Designing a helical minibinder against a Clostridium ESAT-6-like protein

This site on an ESAT-6-like protein from Clostridium is a long, mostly helical surface where leucines, isoleucines, methionines and aromatic rings lie among charged and polar groups. A binder has to cover the nonpolar side chains without crowding them, while leaving each charge either in water or beside a suitable partner.

Target sequence: MDSGNRYNSSFMDGSMKVNAEEIQAMAKRYKELADKASTILNSLNSTIDEMKQNWKGKSSDTFVSNYDGWKSNGRRYVNEIDRIADELKNASERFREADRR

Starting binder, 80 residues: MSLLRRFKKALDMLEELLDEMPELRKAERRFSGGRFPPSRPKRVIDGFGDLVDQGRDFLDAYEDDDDDDDPDRRRRRRRR

In silico complex, binder last:
Amino acid sequence: MDSGNRYNSSFMDGSMKVNAEEIQAMAKRYKELADKASTILNSLNSTIDEMKQNWKGKSSDTFVSNYDGWKSNGRRYVNEIDRIADELKNASERFREADRR
Amino acid sequence: MSLLRRFKKALDMLEELLDEMPELRKAERRFSGGRFPPSRPKRVIDGFGDLVDQGRDFLDAYEDDDDDDDPDRRRRRRRR
């Protein structure tokens, strides 16, 4: 595992380069993932609330005790995906501005 | 039962999203000129994996309790 770098000397082909449009497409994919994950987590939370109404037992008590943390962690991870998406979008705008020069 | 199926389906969907994230992690490494993006998708992937695992443990416990009130047959569906 070397520093891996490179000779960028021989590539004259620009089609494989990462550019502002590719970065923006990645930002959009992260945003879509965040939206999907948020929707799924909301469905899980609603389903858990319904299951708790009809389930009693030691196993149920253990999960319910951890449920608030589980829910909070899920929201935090969705927020991190959103943040990555925003940072990629901002980077694509900076590349586009620099490219004008 | 319908609740169990819904919960299981939602966990499967969440796990399927996790399978898409490694490609985005590879894309992040292309920009690893050191600082872009500042946060790492690996931590998110690991966190969602933990959520899925904990959700499946809950589902297993619920199925065991719901399957029979008196486990006269040796529980053999412990994990799935």
């Amino acid at each position: 595992m070397d520093s891996g770098n490179r000779y960028n000397s021989s590539f004259m082909d620009g089609s494989m380069k990462v550019n502002a449009e590719e970065i923006q497409a990645m930002a959009k994919r992260y945003k879509e993932l965040a939206d999907k994950a948020s929707t799924i987590l909301n469905s899980l939370n609603s389903t858990i609330d319904e299951m708790k109404q009809n389930w009693k037992g030691k196993s149920s008590d253990t999960f319910v005790s951890n449920y608030d943390g589980w829910k909070s962690n899920g929201r935090r991870y969705v927020n991190e995906i959103d943040r990555i998406a925003d940072e990629l979008k901002n980077a694509s705008e900076r590349f586009r501005e620099a490219d004008r020069r | 039962m319908s609740l169990l199926r819904r919960f299981k389906k939602a966990l499967d969907m969440l796990e399927e999203l996790l399978d898409e994230m490694p490609e985005l992690r590879k894309a992040e490494r292309r920009f690893s000129g050191g600082r872009f993006p500042p946060s790492r998708p690996k931590r998110v992937i690991d966190g969602f994996g933990d959520l899925v695992d904990q959700g499946r443990d809950f589902l297993d416990a619920y199925e065991d309790d719901d399957d029979d009130d008196d486990p006269d047959r040796r529980r053999r569906r412990r994990r799935r």

None of these binders has been made or assayed, so all structures and binding effects are predictions.

The binder lays two helices along the site. Helix 1 runs from target M51, past L44, I40 and L33, to M26. After a loop, helix 2 returns over target I84, Y77 and W70 to W55. Each trial makes two swaps in the parent sequence, meaning the best binder so far, and is judged against it.

Trial 1. M21L and E28L, both in helix 1, have a neutral predicted effect. Binder position 21 gives up target L33 and only grazes I81, while the new L28 reaches target L88 from a previously idle position. The nonpolar gain may offset the loss. Neither swap is kept.

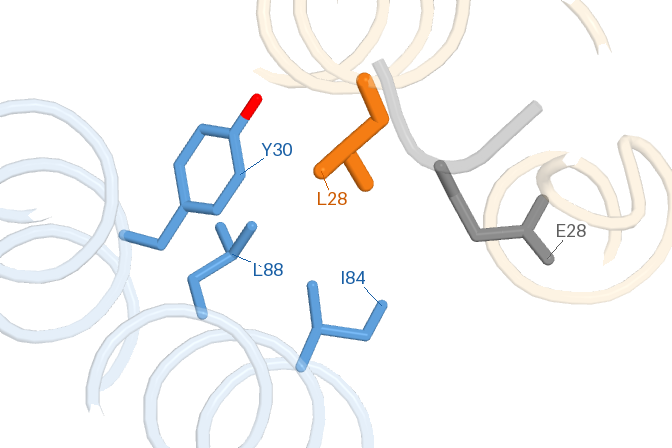
E28L is shown with the old side chain in gray, the new one in orange, and target Y30, I84 and L88 in blue. Dashes in these pictures mark polar contacts in a single prediction; some don't hold up in repeat predictions, and the text doesn't count them.

Trial 2. For E23Y in helix 1 and Y62D in helix 2, the predicted effect is negative. Binder E23 loses its salt bridge to target R29, although binder E20 takes over. Aspartate cannot cover target M51 and W55 as the tyrosine ring does, and binder A61 and D65 also let go of that tryptophan. Uncovering this patch is the likelier cost. The parent sequence stays.

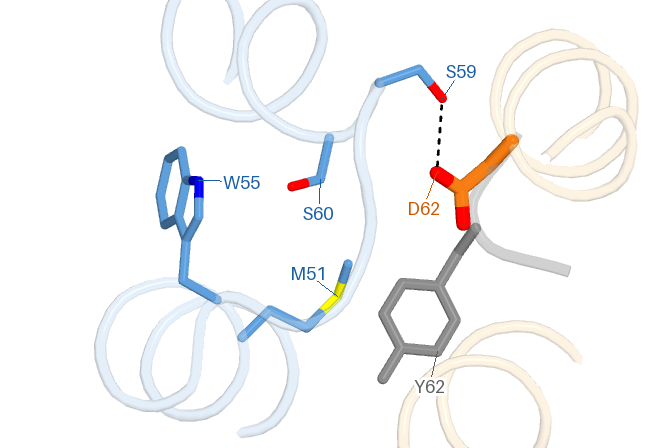
Y62D is shown with target M51, W55, S59 and S60.

Trial 3. L17M and R40S are predicted to be neutral and are set aside. In helix 1, methionine retains target K36 and A37 but loses the leucine's contacts with L33 and I40. Binder position 40, in helix 2, stays at the margin of the interface with either residue.

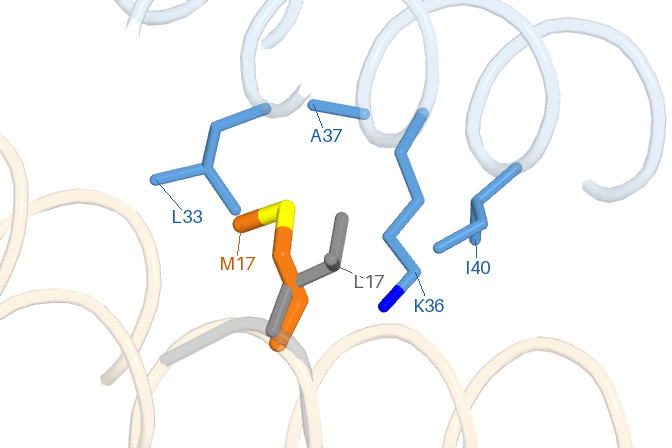
L17M appears beside target L33, K36, A37 and I40.

Trial 4. Two helix 2 swaps, G55F and A61Y, give a neutral prediction. Where glycine only skims target W70, phenylalanine meets L44, I48 and W70. Binder position 61 shifts from target W55 to S59, and binder L51 loses its backbone hydrogen bond to target W70. Gains and losses may cancel, and the pair is dropped.

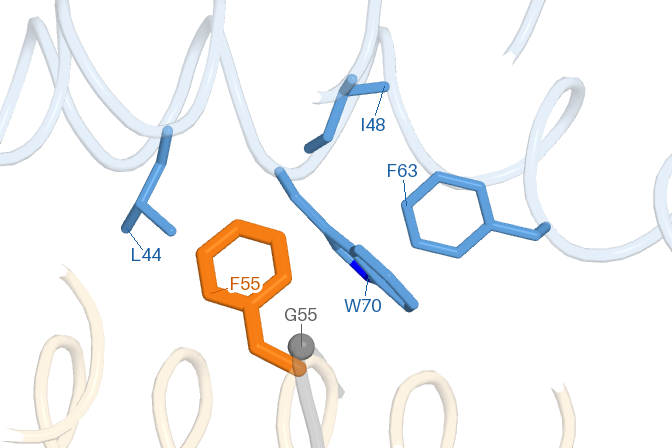
G55F is drawn among target L44, I48, F63 and W70.

Trial 5. With L17I and P41V, the predicted effect is neutral. Isoleucine reproduces the leucine's contacts with target L33, K36, A37 and I40, and valine in helix 2 rests against target I84 as proline does. Similar nonpolar groups seem to do similar work, and the parent sequence stands.

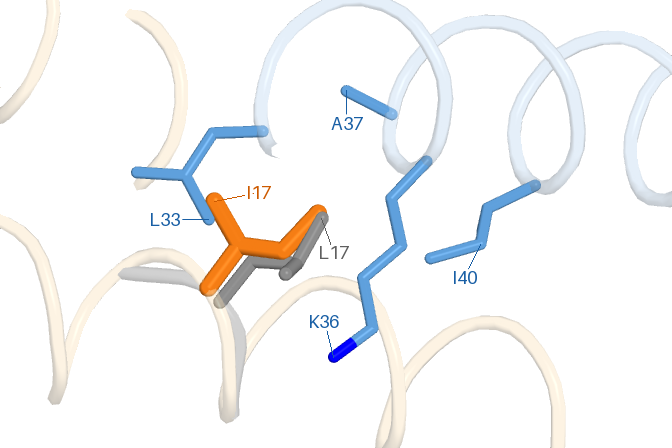
L17I is shown with target L33, K36, A37 and I40.

Trial 6. F7A and A27E, both in helix 1, have a positive predicted effect. Binder E27 keeps the contact with target M26 and adds a salt bridge to R29. The ring of binder F7 presses against target L44, T47, I48 and M51, a patch that alanine hardly reaches. Helix 2 also adjusts, with binder F48 trading target A37 for V78. The charge pair, relief of crowding, or both could explain the gain. Both swaps enter the parent sequence.

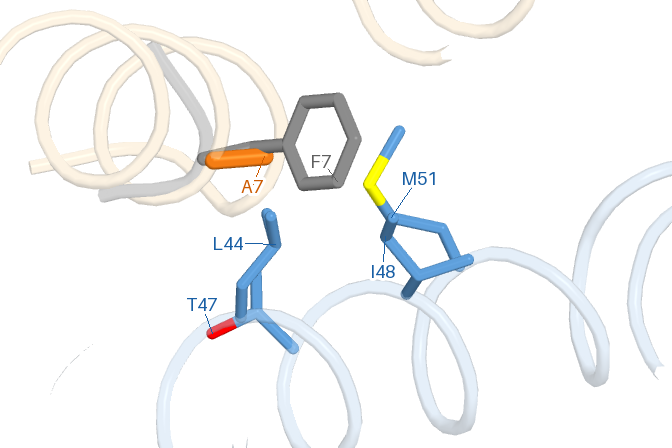
F7A faces target L44, T47, I48 and M51.

Trial 7. The prediction for E28F with P38H is neutral. Binder E28 now touches target M26, and phenylalanine extends that reach to I84 and L88. Early in helix 2, however, histidine abandons the proline's contacts with those same two residues, so their coverage largely changes hands. Neither swap is kept.

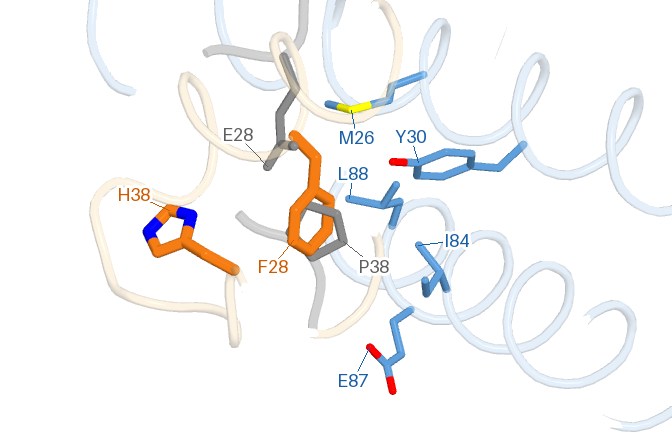
E28F and P38H appear with target M26, Y30, I84, E87 and L88.

Trial 8. F31A and D65M come out neutral in the prediction. Late in helix 1, alanine loosens the ring's hold on target E22, I23 and M26. In helix 2, methionine replaces hydrogen bonds to target W55, K58 and S59 with nonpolar contact on W55. A new salt bridge from binder R40 to target E87 may compensate. The parent sequence is unchanged.

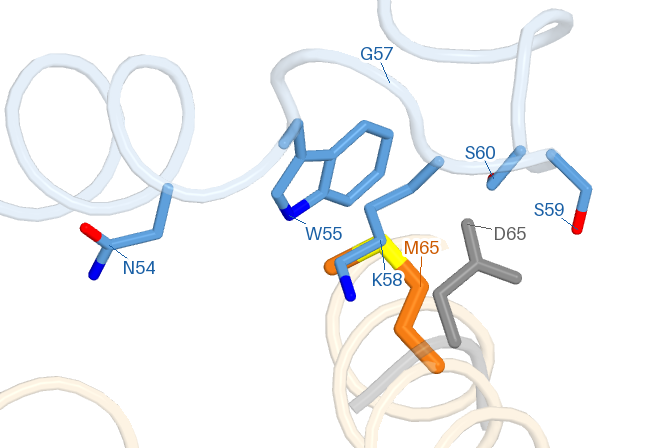
D65M is shown near target W55, G57, K58 and S59.

Trial 9. Pairing S32H with A61L has a neutral predicted effect, and neither is carried forward. Binder position 32, at the end of helix 1, makes no lasting contact either way. Binder L61 keeps target W55 and adds S59, suggesting room for a larger side chain but little reward.

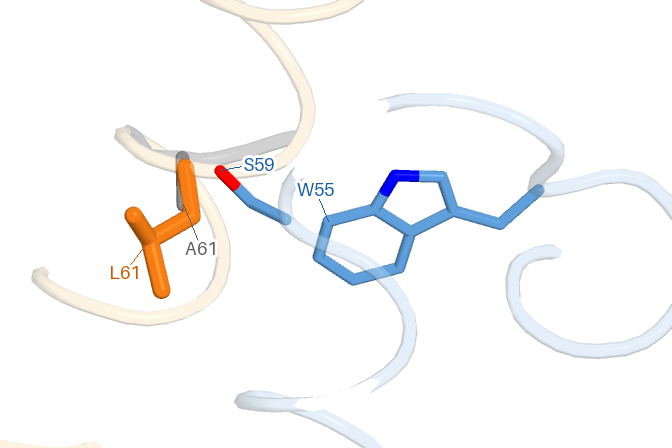
A61L sits beside target W55 and S59.

Trial 10. M13F in helix 1 and G55F give a negative predicted effect and are discarded. Binder F13 contacts target I40 as methionine does. Binder F55 again reaches target L44, I48 and W70, while binder L51 loses target G74. The contacts do not clearly explain the decline. G55F belongs to a neutral pair in trial 4, which casts suspicion on M13F, but the parent sequence differs too.

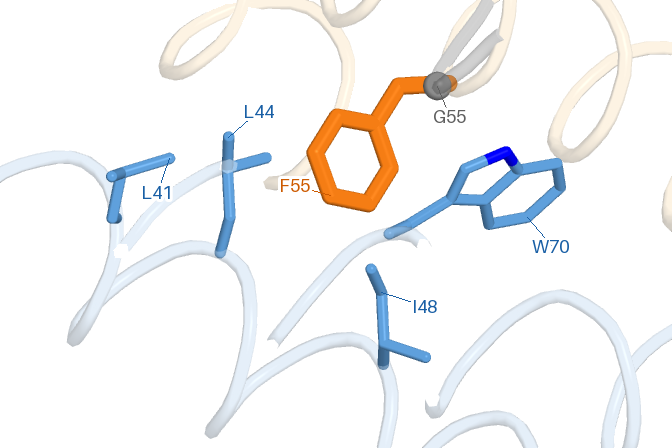
G55F is drawn with target L41, L44, I48 and W70.

Trial 11. For L17V and P41A, the predicted effect is neutral. The shorter valine holds target L33 and K36 but no longer reaches A37. In this parent sequence binder P41 only brushes target Y30 and I84, so alanine probably has little to lose. Neither is adopted.

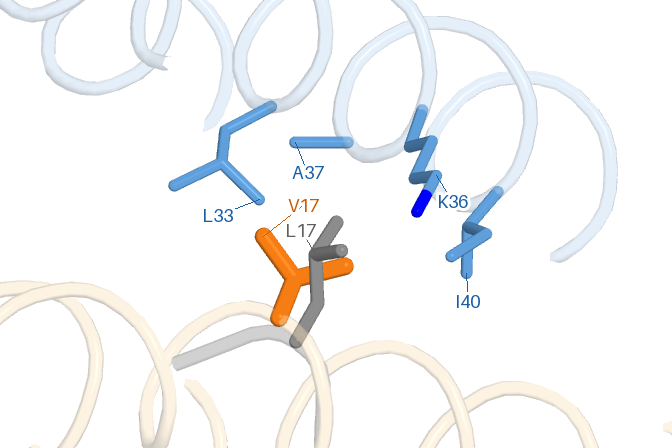
L17V appears with target L33, K36, A37 and I40.

Trial 12. P41M and D69K are neutral by prediction. Methionine firms up the light contacts with target Y30 and I84, but others lapse, including binder M21 with target I81 and binder F48 with target V78. In the loop after helix 2, the charge reversal removes only a faint contact with target K56. The parent sequence stays.

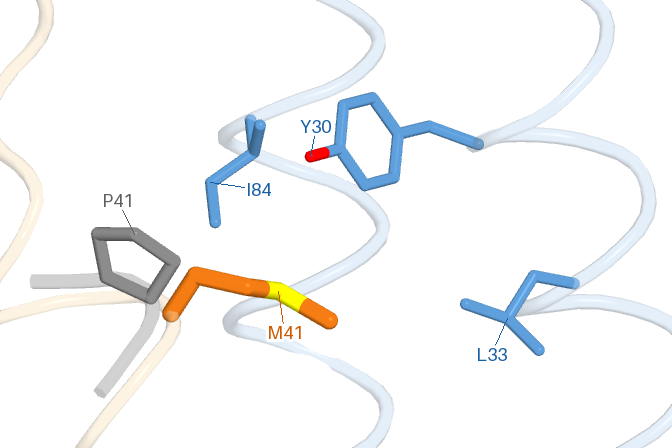
P41M is shown with target Y30, L33 and I84.

Trial 13. Combining L17S and F31A yields a neutral predicted effect. Serine retreats from target L33, K36 and A37. Binder A31 loses target I23 and M26 but gains a backbone hydrogen bond to N19. New contacts from binder E28 and R40 to target I84, E87 and L88 may make up the difference. The swaps are not retained.

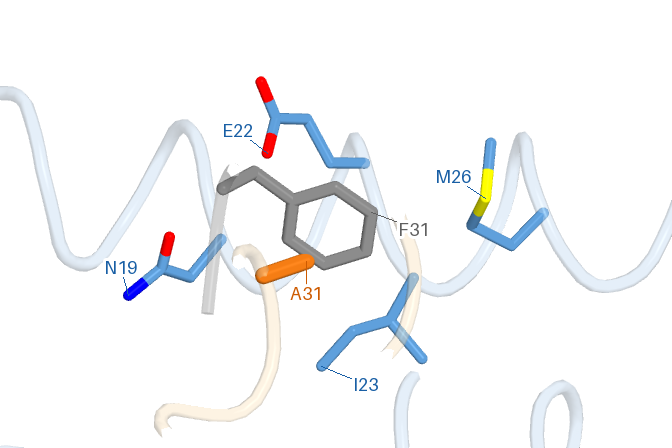
F31A is drawn beside target N19, E22, I23 and M26.

Trial 14. The predicted effect of L51Y and A61W, both in helix 2, is neutral. Tyrosine preserves the leucine's contacts with target W70, N73 and G74 and adds L41. Tryptophan leaves target W55 for S59, T62 and F63, while binder D65 loses its hydrogen bonds to the target backbone. The added bulk seems to cost as much as it brings, and the pair is dropped.

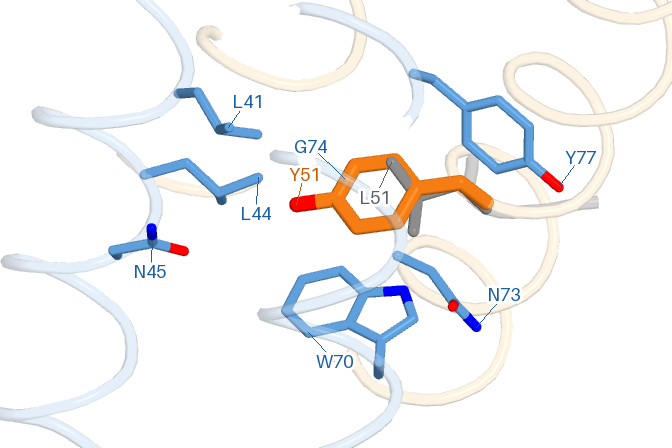
L51Y appears among target L41, W70, N73, G74 and Y77.

Trial 15. R25E with F36L is predicted to be neutral. Binder position 25, in helix 1, scarcely meets target Y30 with either charge. In the connecting loop, leucine loses the ring's contact with target I23 and only skims L88, A91 and F95, so the ring appears dispensable. The parent sequence stands.

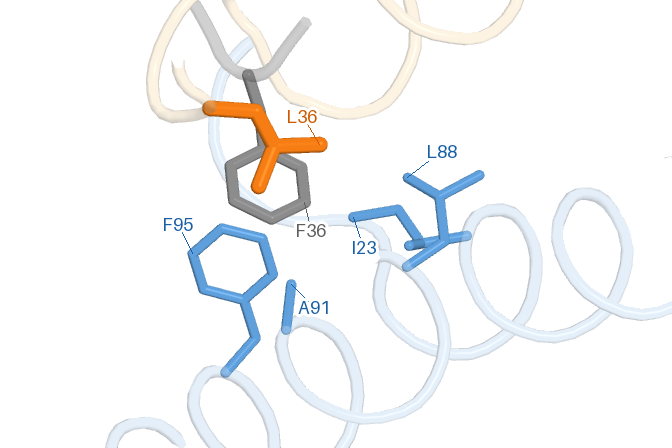
F36L is shown with target I23, L88, A91 and F95.

Trial 16. For E28L and G47N, the predicted effect is positive. Leucine keeps target M26 and adds L88, replacing a carboxylate with a nonpolar group between nonpolar neighbours. In helix 2, asparagine lies against target Y77, which glycine only grazes, and binder L51 regains that ring. Binder R40 also pairs with target E87. E28L is part of a neutral pair in trial 1, with another partner and parent sequence, so neither swap can take sole credit. Both are carried forward.

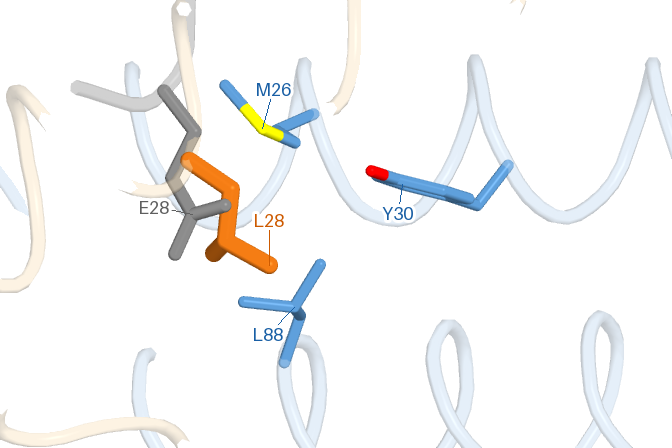
E28L is drawn with target M26, Y30 and L88.

Trial 17. L4I and E27R, both in helix 1, have a negative predicted effect. Binder position 4 stays in faint contact with target M51. Arginine at binder position 27 trades the salt bridge with target R29 for one with E22, and binder E20 picks up target R29. Placing a positive charge beside that target arginine is the more plausible cause, despite the replacement bridges. Neither swap is kept.

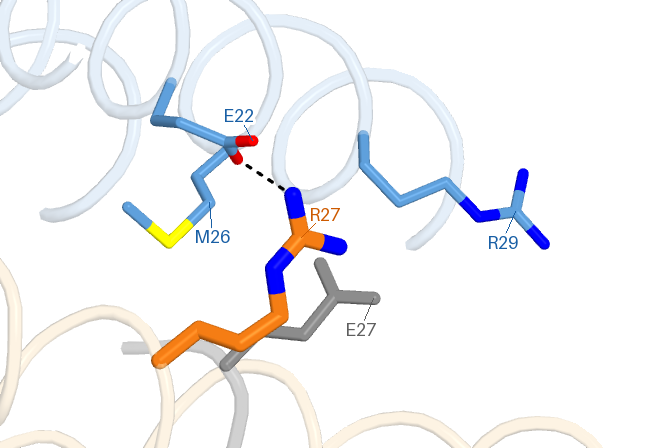
E27R appears with target E22, M26 and R29.

Trial 18. With N47I and F58I in helix 2, the predicted effect is strongly negative. Binder I47 still meets target Y77, and binder I58 keeps target F63 while adding N66 and W70. Yet binder Q54 loses target W70, and binder D65 loses its hydrogen bond to the backbone of target S59. Branched isoleucine may stand in poorly for a flat ring or a polar amide, though these modest shifts do not explain so large a drop. The parent sequence stays.

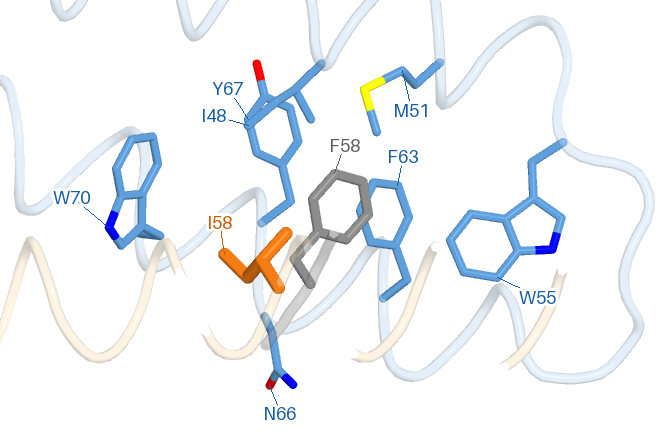
F58I is shown among target M51, W55, F63, N66 and W70.

Trial 19. A7H and A61Y produce a strongly negative predicted effect and are rejected. In the parent sequence, binder A7 lightly touches target L44, T47 and M51, and binder A61 rests on target W55. The variant cannot be placed reliably, so its contacts are unknown. Because tyrosine, leucine and tryptophan at binder position 61 all occur in neutral pairs, a bulky, polar histidine facing a largely nonpolar patch is the likelier problem.

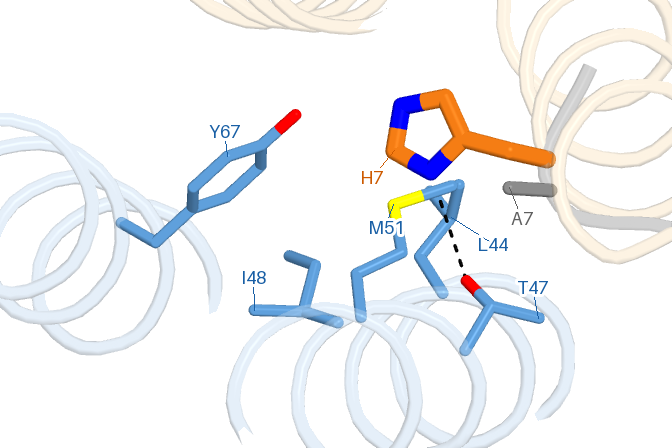
A7H is drawn with target L44, T47, I48, M51 and Y67.

The best design overall comes from trial 16 and carries F7A, A27E, E28L and G47N. It is predicted to bind better than the start, and its interface is modelled with confidence.

Final binder: MSLLRRAKKALDMLEELLDEMPELRKELRRFSGGRFPPSRPKRVIDNFGDLVDQGRDFLDAYEDDDDDDDPDRRRRRRRR

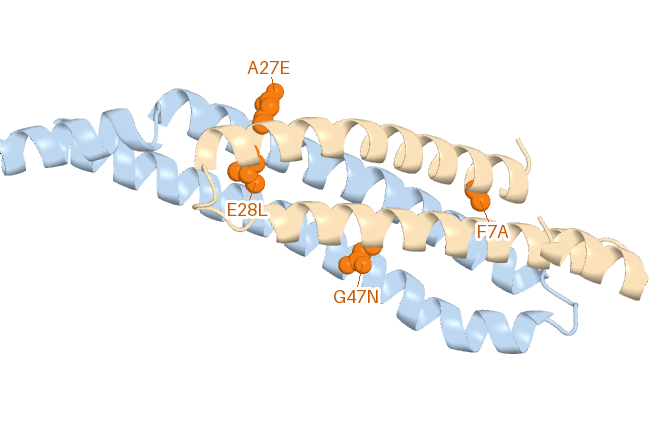
The final complex shows the target in pale blue and the binder in pale orange, with side chains that differ from the start as orange spheres.

For this target, the predictions favor a long nonpolar face with polar partners along its edges. In helix 1, binder L3, A10, L11, M13, L14, L17, M21 and L24 cover the target from M51 to Y30. In helix 2, binder V44, F48 and L51 cover target I81, Y77 and W70, while binder F58 and Y62 supply rings for target F63, M51 and W55. Many of these positions are never varied, so their roles rest on modelled contacts alone.

The favored swaps come in pairs. One combines a small side chain at binder position 7 with an acid at 27, facing target R29. The other combines leucine at binder position 28, between target M26 and L88, with asparagine at binder position 47, against target Y77. Binder positions 17, 31 and 41 appear tolerant, and extra contact alone is no reliable guide to improvement.

The predictions argue against histidine at binder position 7, a positive charge at 27, aspartate at 62, isoleucines at 47 and 58 together, and phenylalanines at 13 and 55 together. Each warning is an inference from paired swaps.